# Mutating a nanobody against a fungal thioredoxin

The target was thioredoxin from Pezizomycotina.

Target sequence: MASSGVHNLQAHNSKADFDSARAETGTLMVVDFFATWCGPCKAIAPQVVKMSSTYPSARFYKIDVDEVPEVAQELSIRAMPTFVLFKDGQEVATVVGANPTALEAAIKQHV

Starting nanobody, numbered sequentially rather than by an antibody scheme: QVQLVESGGGLVQAGGSLRLSCAASGFTSEPRGMAWYRQAPGKEREWVAAIRVPGGNTRYADSVKGRFTISRDNAKNTVYLQMNSLKPEDTAVYYCNVNLAINWSQFEFYWGQGTQVTVSA

Structure prediction before any mutation:
């Protein structure tokens, strides 16, 4: 059991780190693509942090599209926030927009 | 309309240096960041370096750290790539790239036509 109230929302600042995290098997990887100038991204962020505590078996990451544009470009991200879910290196779901209900449903389905 | 024009490519011997330039114009809003990518024959395009326009933070692919330096002209939307200690594996077409915010939740990437860099053994 993970520590109560502890979440693991990590920022990745390189493509190499993202590729390594994506390659891990056995657990759901949830990636929040955001930018600091994106209002909806700011609005949903507290709920994503809360979900990271609710689903401690899932690995939560965030990527600033201005800091790591190469990953956003690779995955064809053009709108924010966009959440991409990976399991065993495979994209299993994408949630476009600040829709916490849809995001949590996708996490539940794949965790 | 957004235009990106790369220059400064050429043929150089291993161990040599080149400086690439990218002049960018036609933006409807401020760019968020500028970057260099490269594509070697038979390979996929790969990221090389990026500079964030706010703050000026720079980042580099592991394969070029310590050898390449990205920089930006303070007065112009011009980005440079100083390439030192060049190796034959650096041979590629180098592309300039710009990340432009379209609105508060969307962005777009723009590309130049590329400039050839060839490093002979």
């Amino acid at each position: 059991m993970a520590s109560s109230g502890v979440h693991n929302l990590q920022a990745h600042n390189s493509k190499a780190d993202f590729d390594s995290a994506r390659a891990e098997t056995g657990t759901l990887m949830v990636v929040d693509f955001f930018a600091t100038w994106c209002g909806p991204c700011k609005a949903i962020a507290p709920q994503v942090v809360k979900m990271s505590s609710t689903y401690p078996s899932a690995r939560f990451y965030k990527i600033d599209v201005d800091e790591v544009p190469e990953v956003a470009q690779e995955l064809s991200i053009r709108a924010m926030p966009t959440f991409v879910l990976f399991k065993d290196g495979q994209e299993v779901a994408t949630v476009v927009g600040a829709n916490p209900t849809a995001l949590e449903a996708a996490i539940k389905q794949h965790v | 309309q957004v235009q990106l024009v790369e220059s400064g490519g050429g043929l150089v011997q291993a161990g040599g240096s080149l400086r690439l330039s990218c002049a960018a114009s036609g933006f409807t809003s401020e760019p968020r960041g500028m970057a260099w990518y490269r594509q070697a024959p038979g390979k996929e395009r790969e990221w090389v370096a990026a500079i964030r326009v706010p703050g000026g933070n720079t980042r580099y692919a592991d394969s070029v750290k310590g050898r390449f330096t990205i920089s930006r002209d303070n007065a112009k939307n011009t980005v440079y790539l100083q390439m030192n200690s060049l190796k034959p594996e650096d041979t590629a077409v180098y592309y300039c790239n710009v990340n432009l915010a379209i609105n508060w939740s969307q962005f777009e990437f723009y590309w130049g036509q590329g400039t050839q860099v060839t490093v002979s053994a």

Every structure and every effect on binding described here was predicted by computation, and none was measured.

## Step 1: asparagine 57 to methionine

The binder's Asn57, in CDR2, only grazed target Glu67. The calculation had no real preference between it and methionine, so the starting sequence remained the working design. Met57 grazed the same residue, apparently finding little surface to bury.

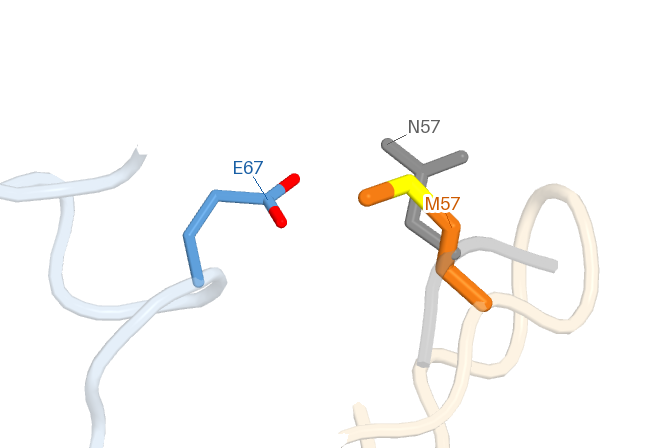
Asparagine 57 to methionine near Glu67, with the old side chain gray, the new one orange and target residues blue. The close-ups each come from a single predicted structure, whose polar contacts are dashed; the discussion ignores those that don't recur across predictions.

## Step 2: arginine 32 to phenylalanine

In CDR1, Arg32 lay against target Trp37 and Asp66, forming a salt bridge with the aspartate. Phenylalanine was disfavored by the calculation. The variant could not be placed reliably on the target, so its contacts are unknown, but losing the charge pair is a plausible cause.

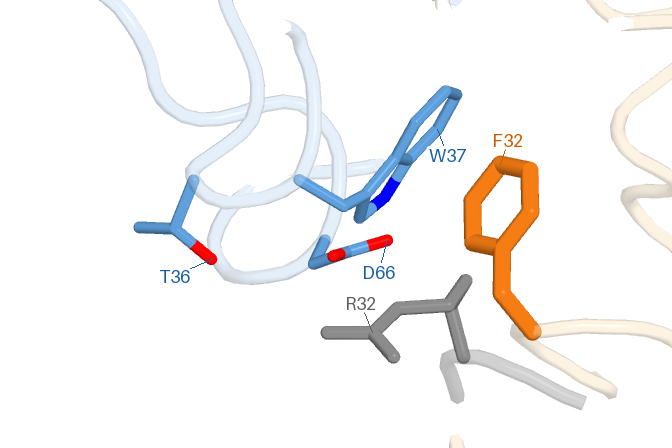
Arginine 32 to phenylalanine, with target Thr36, Trp37 and Asp66.

## Step 3: serine 105 to glutamine

Ser105, in CDR3, was hydrogen-bonded to target Met80, backbone to backbone. Glutamine left the prediction about level and was not kept. The bond persisted, as one that uses no side-chain atoms can.

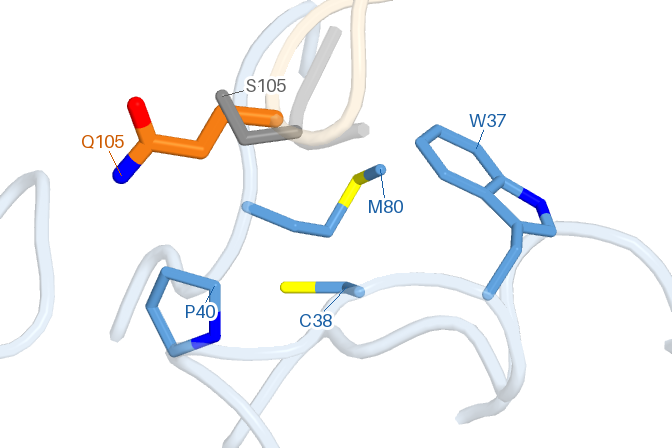
Serine 105 to glutamine, with target Trp37, Cys38, Pro40 and Met80.

## Step 4: tryptophan 104 to serine and phenylalanine 107 to isoleucine

Both residues belonged to CDR3. Trp104 rested on target Pro40, while Phe107 contacted target Val65, Ile77, Arg78 and Met80 and shared a backbone hydrogen bond with Arg78. The pair was favored by the calculation and entered the working design.

Ser104 only skimmed target Trp37, Cys38 and Gly39. Ile107 kept the phenylalanine's contacts and added Trp37. A branched aliphatic chain may suit this largely hydrophobic patch better than a flat ring, though neither mutation can be credited alone.

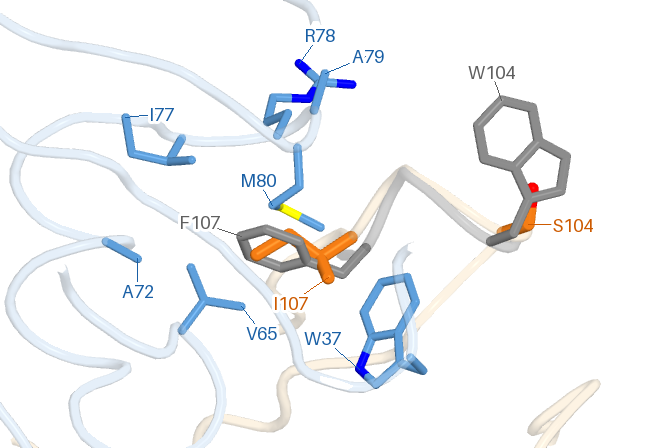
Tryptophan 104 to serine and phenylalanine 107 to isoleucine, with target residues including Trp37, Val65, Ile77, Arg78 and Met80.

## Step 5: glycine 33 to valine

Gly33, in CDR1, had no lasting contact with the target. The calculation strongly favored valine, which was carried forward.

Val33 settled against target Asp66 and Pro69. Elsewhere, binder Arg52 reached Asp66, binder Phe109 shifted from Ala72 toward Ile77 and Arg78, and binder Ile107 lost Val65. Valine probably filled space that glycine left empty, and may also have stiffened the loop.

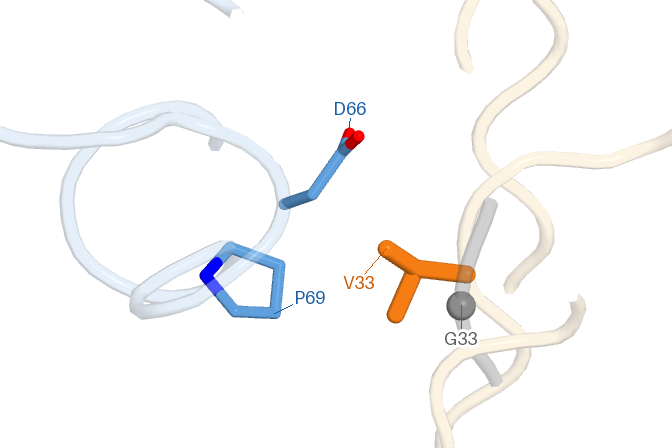
Glycine 33 to valine, with target Asp66 and Pro69.

## Step 6: asparagine 57 to alanine and serine 104 to leucine

Binder Asn57 now had no consistent partner, and Ser104 lightly brushed target Trp37, Cys38 and Gly39. These mutations made little difference to the calculation and were set aside. Ala57 stayed clear of the target, and Leu104 added only a faint touch on Pro40, suggesting that both positions were peripheral.

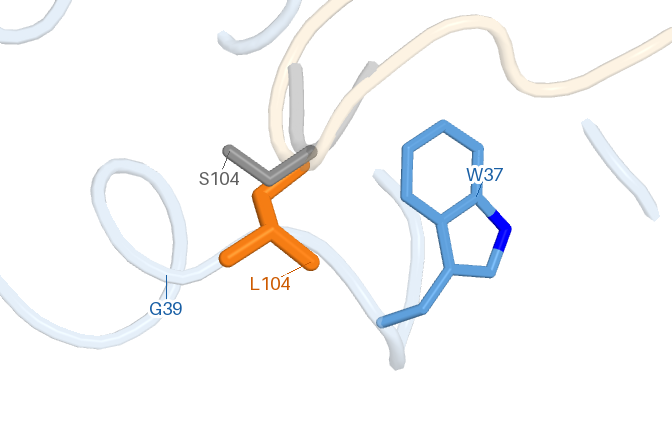
Serine 104 to leucine, with target Trp37 and Gly39.

## Step 7: isoleucine 107 to tryptophan

Binder Ile107 sat against target Trp37, Arg78 and Met80, with its backbone bonded to Arg78. Tryptophan was heavily disfavored.

Yet Trp107 kept those contacts, reached target Val65, Pro69, Ala72 and Ile77, and hydrogen-bonded to the Ile77 backbone, while binder Phe109 lost Ile77. The large ring may have crowded the site. A longer list of contacts need not mean a better fit.

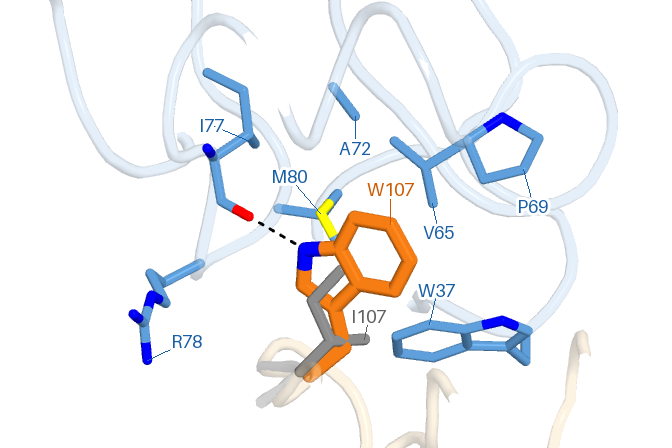
Isoleucine 107 to tryptophan, with target Trp37, Val65, Pro69, Ala72, Ile77, Arg78 and Met80.

## Step 8: arginine 32 to histidine

Binder Arg32 leaned on target Trp37 and paired with Asp66. The calculation disfavored histidine, and arginine stayed.

His32 packed against Trp37 and hydrogen-bonded to it, and binder Arg52 gained a salt bridge to target Asp64. Neither seemed to make up for the lost bridge to Asp66, which a shorter, mostly neutral side chain is poorly suited to form.

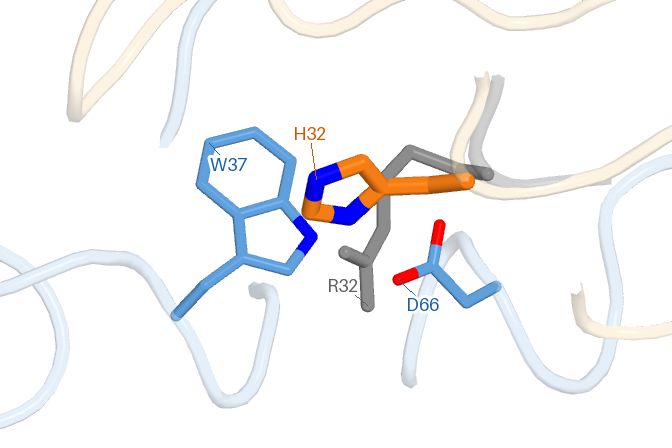
Arginine 32 to histidine, with target Trp37 and Asp66.

## Step 9: serine 105 to arginine

Binder Ser105 still met target Met80 through its backbone. Arginine was neither favored nor disfavored, and was dropped. It kept that bond and found no partner for its charge, so this position apparently had room for a long side chain but no use for one.

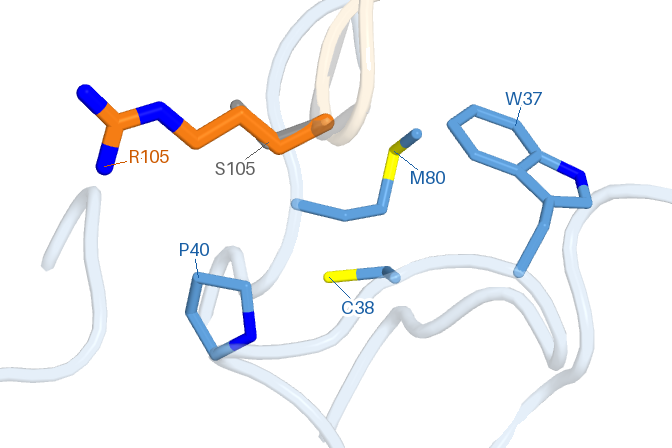
Serine 105 to arginine, with target Trp37, Cys38, Pro40 and Met80.

## Step 10: asparagine 57 to lysine and glutamate 108 to aspartate

Binder Asn57 made no steady contact, whereas Glu108, in CDR3, formed a salt bridge with target Arg78. The prediction hardly moved, and the working design was unchanged.

Asp108 preserved the bridge, and Lys57 made a new one with target Glu67. Exposed charge pairs often yield little because water competes for them, although opposing effects of the two mutations cannot be excluded.

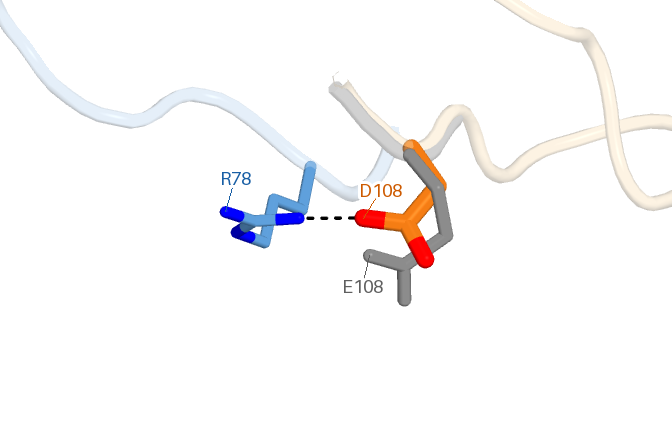
Glutamate 108 to aspartate, with target Arg78.

## Step 11: asparagine 97 to methionine and phenylalanine 109 to methionine

At opposite ends of CDR3, Asn97 just reached target Gln73, and Phe109 covered target Gln73, Ser76, Ile77 and Arg78. The calculation strongly disfavored the pair.

No dependable binding arrangement emerged. Flexible methionines might have supported the base of the loop less well, but the cause could lie with either mutation or both.

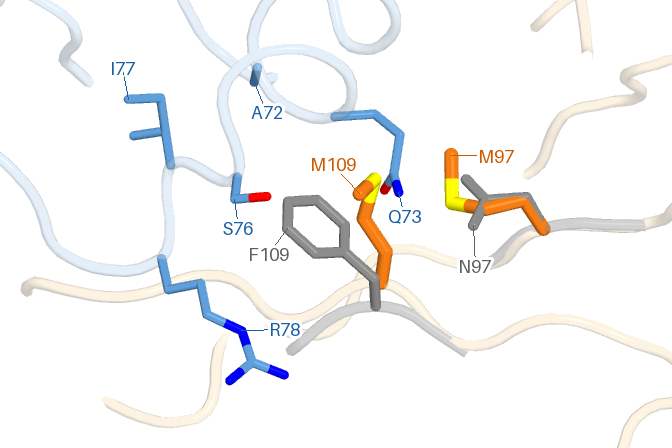
Asparagine 97 to methionine and phenylalanine 109 to methionine, laid onto the earlier design's pose beside target Ala72, Gln73, Ser76, Ile77 and Arg78.

## Step 12: serine 105 to glycine

Binder Ser105 contributed its backbone bond to target Met80. Glycine was disfavored and discarded. The bond survived, so the contacts do not explain the result. Since glutamine and arginine were tolerated, glycine's extra backbone freedom may have made the loop costlier to hold in place.

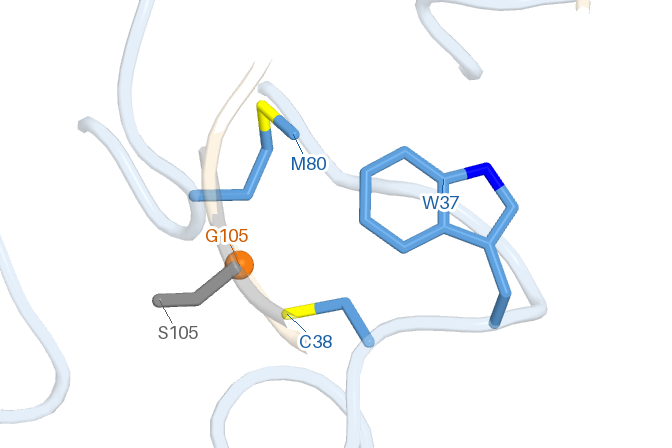
Serine 105 to glycine, with target Trp37, Cys38 and Met80.

## Step 13: serine 105 to aspartate and isoleucine 107 to valine

Binder Ser105 and Ile107 bonded to the backbone of target Met80 and Arg78, respectively, and Ile107 also packed against both and against Trp37. This combination was sharply disfavored.

The backbone bonds remained, but Val107 no longer reached Trp37, and binder Arg52 lost its packing against Asp66. Valine may have underfilled the site, or aspartate may have been costly beside a hydrophobic surface. The step could not separate these explanations.

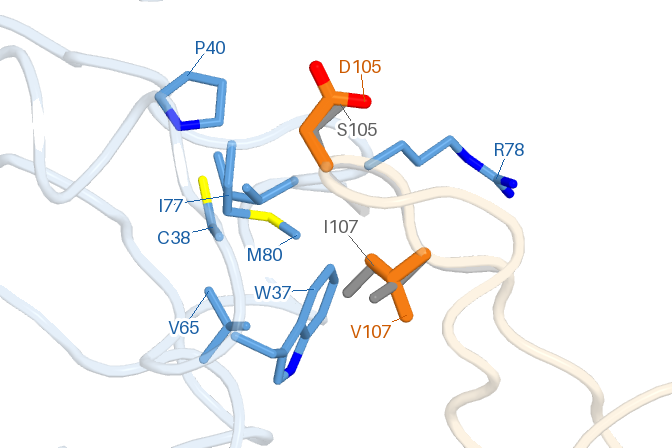
Serine 105 to aspartate and isoleucine 107 to valine, with target residues including Trp37, Arg78 and Met80.

## Step 14: phenylalanine 109 to isoleucine

Binder Phe109 spanned target Gln73, Ser76, Ile77 and Arg78. The calculation was indifferent to isoleucine, so phenylalanine was retained.

Ile109 touched only Gln73 and Arg78, and binder Glu108 lost its bridge to Arg78. Neither the aromatic ring nor that bridge appeared essential.

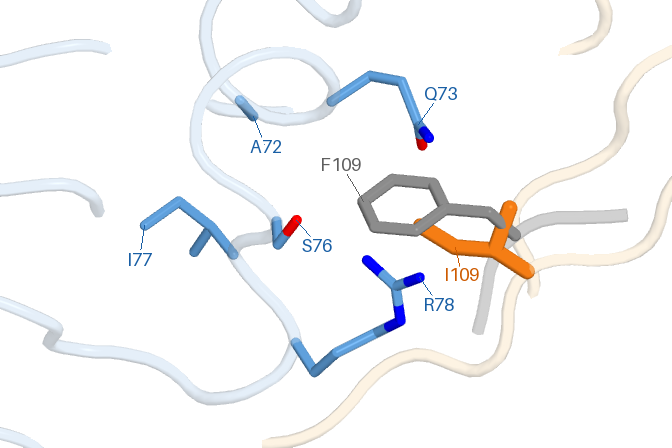
Phenylalanine 109 to isoleucine, with target Ala72, Gln73, Ser76, Ile77 and Arg78.

## Step 15: asparagine 99 to aspartate

Asn99, in CDR3, had glancing contacts with target Val65, Pro69 and Gln73. Aspartate was disfavored by the calculation. Its contacts were the same, which points to charge: a carboxylate is expensive to shield from water beside valine and proline, and this stretch of the target is already acidic.

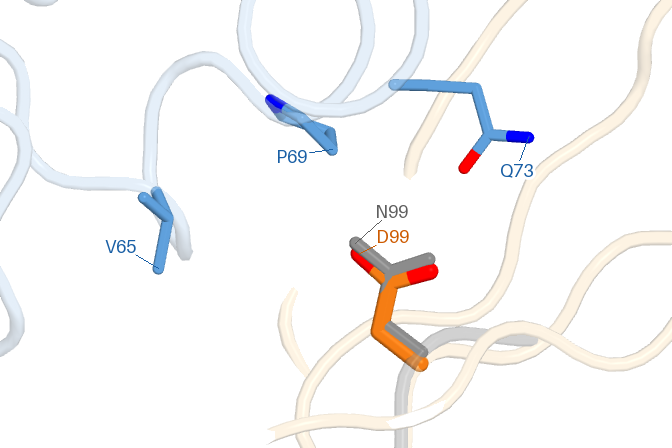
Asparagine 99 to aspartate, with target Val65, Pro69 and Gln73.

## Step 16: serine 104 to proline and glutamine 106 to arginine

In CDR3, Ser104 skimmed target Trp37, Cys38 and Gly39, while Gln106 rested on target Ala79. The calculation disfavored these mutations, and neither was kept.

Pro104 also brushed Pro40, Arg106 stayed on Ala79, and binder Ile107 gained Ile77, none of which explains the decline. Proline may have strained the loop, or the new arginine may have been repelled by target Arg78.

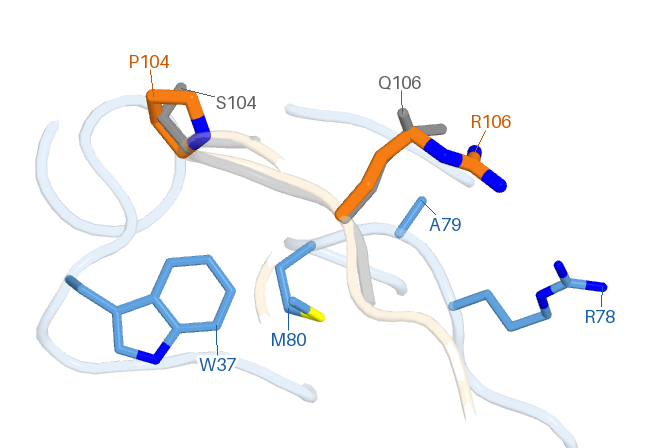
Serine 104 to proline and glutamine 106 to arginine, with target Trp37, Arg78, Ala79 and Met80.

## Step 17: asparagine 99 to leucine

Binder Asn99 lay just within reach of target Val65, Pro69 and Gln73. Leucine was favored by the calculation and joined the working design.

Leu99 packed against Val65, and binder Ile107 gained Val65 and Ile77. Binder Phe109 moved from Ile77 and Arg78 to Ala72, while binder Gln106 left Ala79. Taken with the aspartate result, this suggests a spot that prefers a nonpolar side chain.

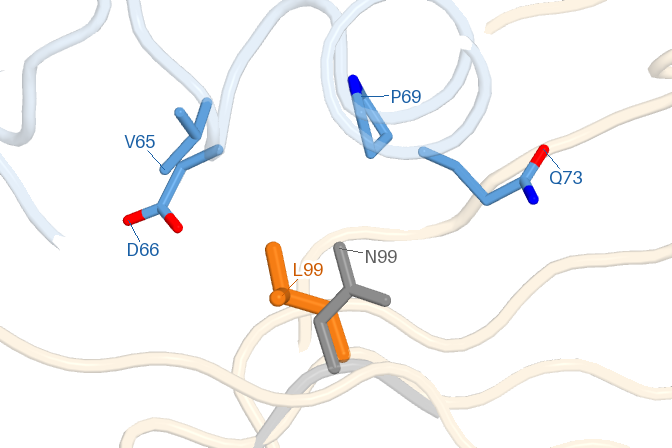
Asparagine 99 to leucine, with target Val65, Asp66, Pro69 and Gln73.

## Step 18: serine 29 to alanine

Ser29, in CDR1, had no regular contact with the target. Alanine left the calculation essentially unmoved and was not adopted. It made no steady contact either, consistent with a position outside the interface.

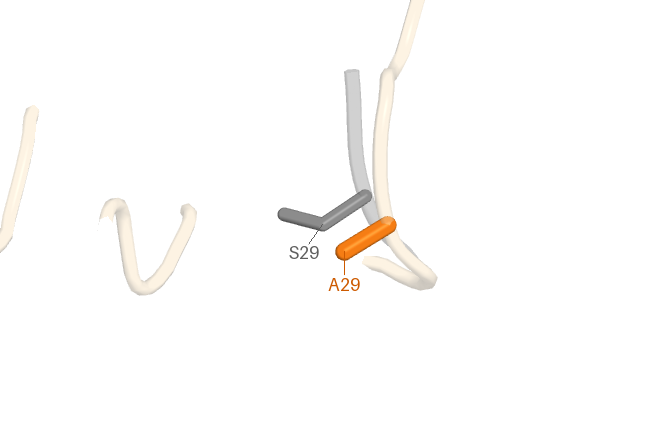
Serine 29 to alanine, with no target residue close enough to be drawn.

## Step 19: arginine 32 to proline

Binder Arg32 lay along target Trp37 and Asp66, with its salt bridge to Asp66 intact. Proline was strongly disfavored.

Pro32 touched Asp66 but lost both the bridge and Trp37, even as binder Leu99 gained Pro69 and binder Gln106 regained Ala79. Every replacement tried here removed arginine's charge and reach, the likely common fault, and proline may also have distorted CDR1.

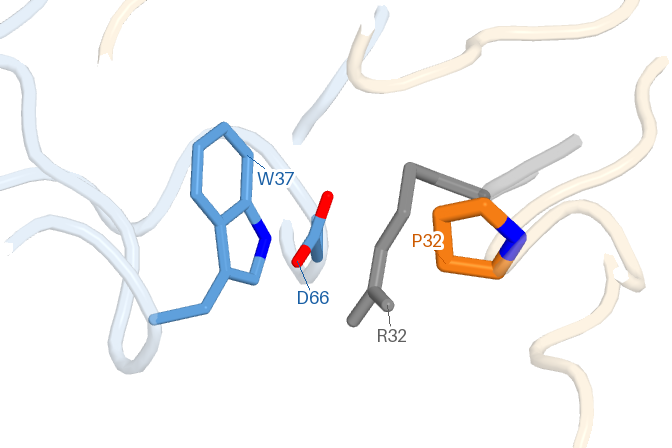
Arginine 32 to proline, with target Trp37 and Asp66.

## The resulting design

The best design came from step 17 and carried glycine 33 to valine, asparagine 99 to leucine, tryptophan 104 to serine and phenylalanine 107 to isoleucine. The calculation strongly favored it over the starting nanobody, and its interface was predicted with confidence.

Final sequence: QVQLVESGGGLVQAGGSLRLSCAASGFTSEPRVMAWYRQAPGKEREWVAAIRVPGGNTRYADSVKGRFTISRDNAKNTVYLQMNSLKPEDTAVYYCNVLLAINSSQIEFYWGQGTQVTVSA

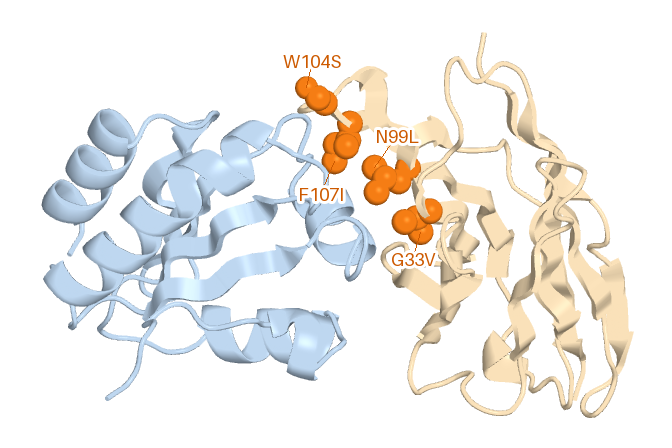
The whole final complex, with the target pale blue, the binder pale orange and side chains that differ from the start as orange spheres.

## What this target wants from a binder

The predictions favor well-fitted aliphatic side chains at the center: binder Val33 against target Asp66 and Pro69, Leu99 against Val65, and Ile107 among Trp37, Val65, Ile77 and Arg78. Binder positions 105 and 107 also anchor CDR3 through backbone bonds to target Met80 and Arg78.

Along the target's acidic stretch, they favor keeping binder Arg32 paired with Asp66. Binder Arg52 bridged to Asp66 and Glu67, and Arg59 to Glu70, although neither was varied. Also untested were binder Tyr37 and Trp47 against target Glu70, Ala101 against target Trp37, and Trp111 against Gln73.

Binder position 109, beside target Gln73, accepted phenylalanine or isoleucine, and positions 29 and 57 offered no predicted gain. The calculation argues against replacing binder Arg32, and against aspartate at 99, glycine at 105 or tryptophan at 107. The disfavored pairs at 97 and 109, 104 and 106, and 105 and 107 warrant caution, though their individual effects remain unresolved.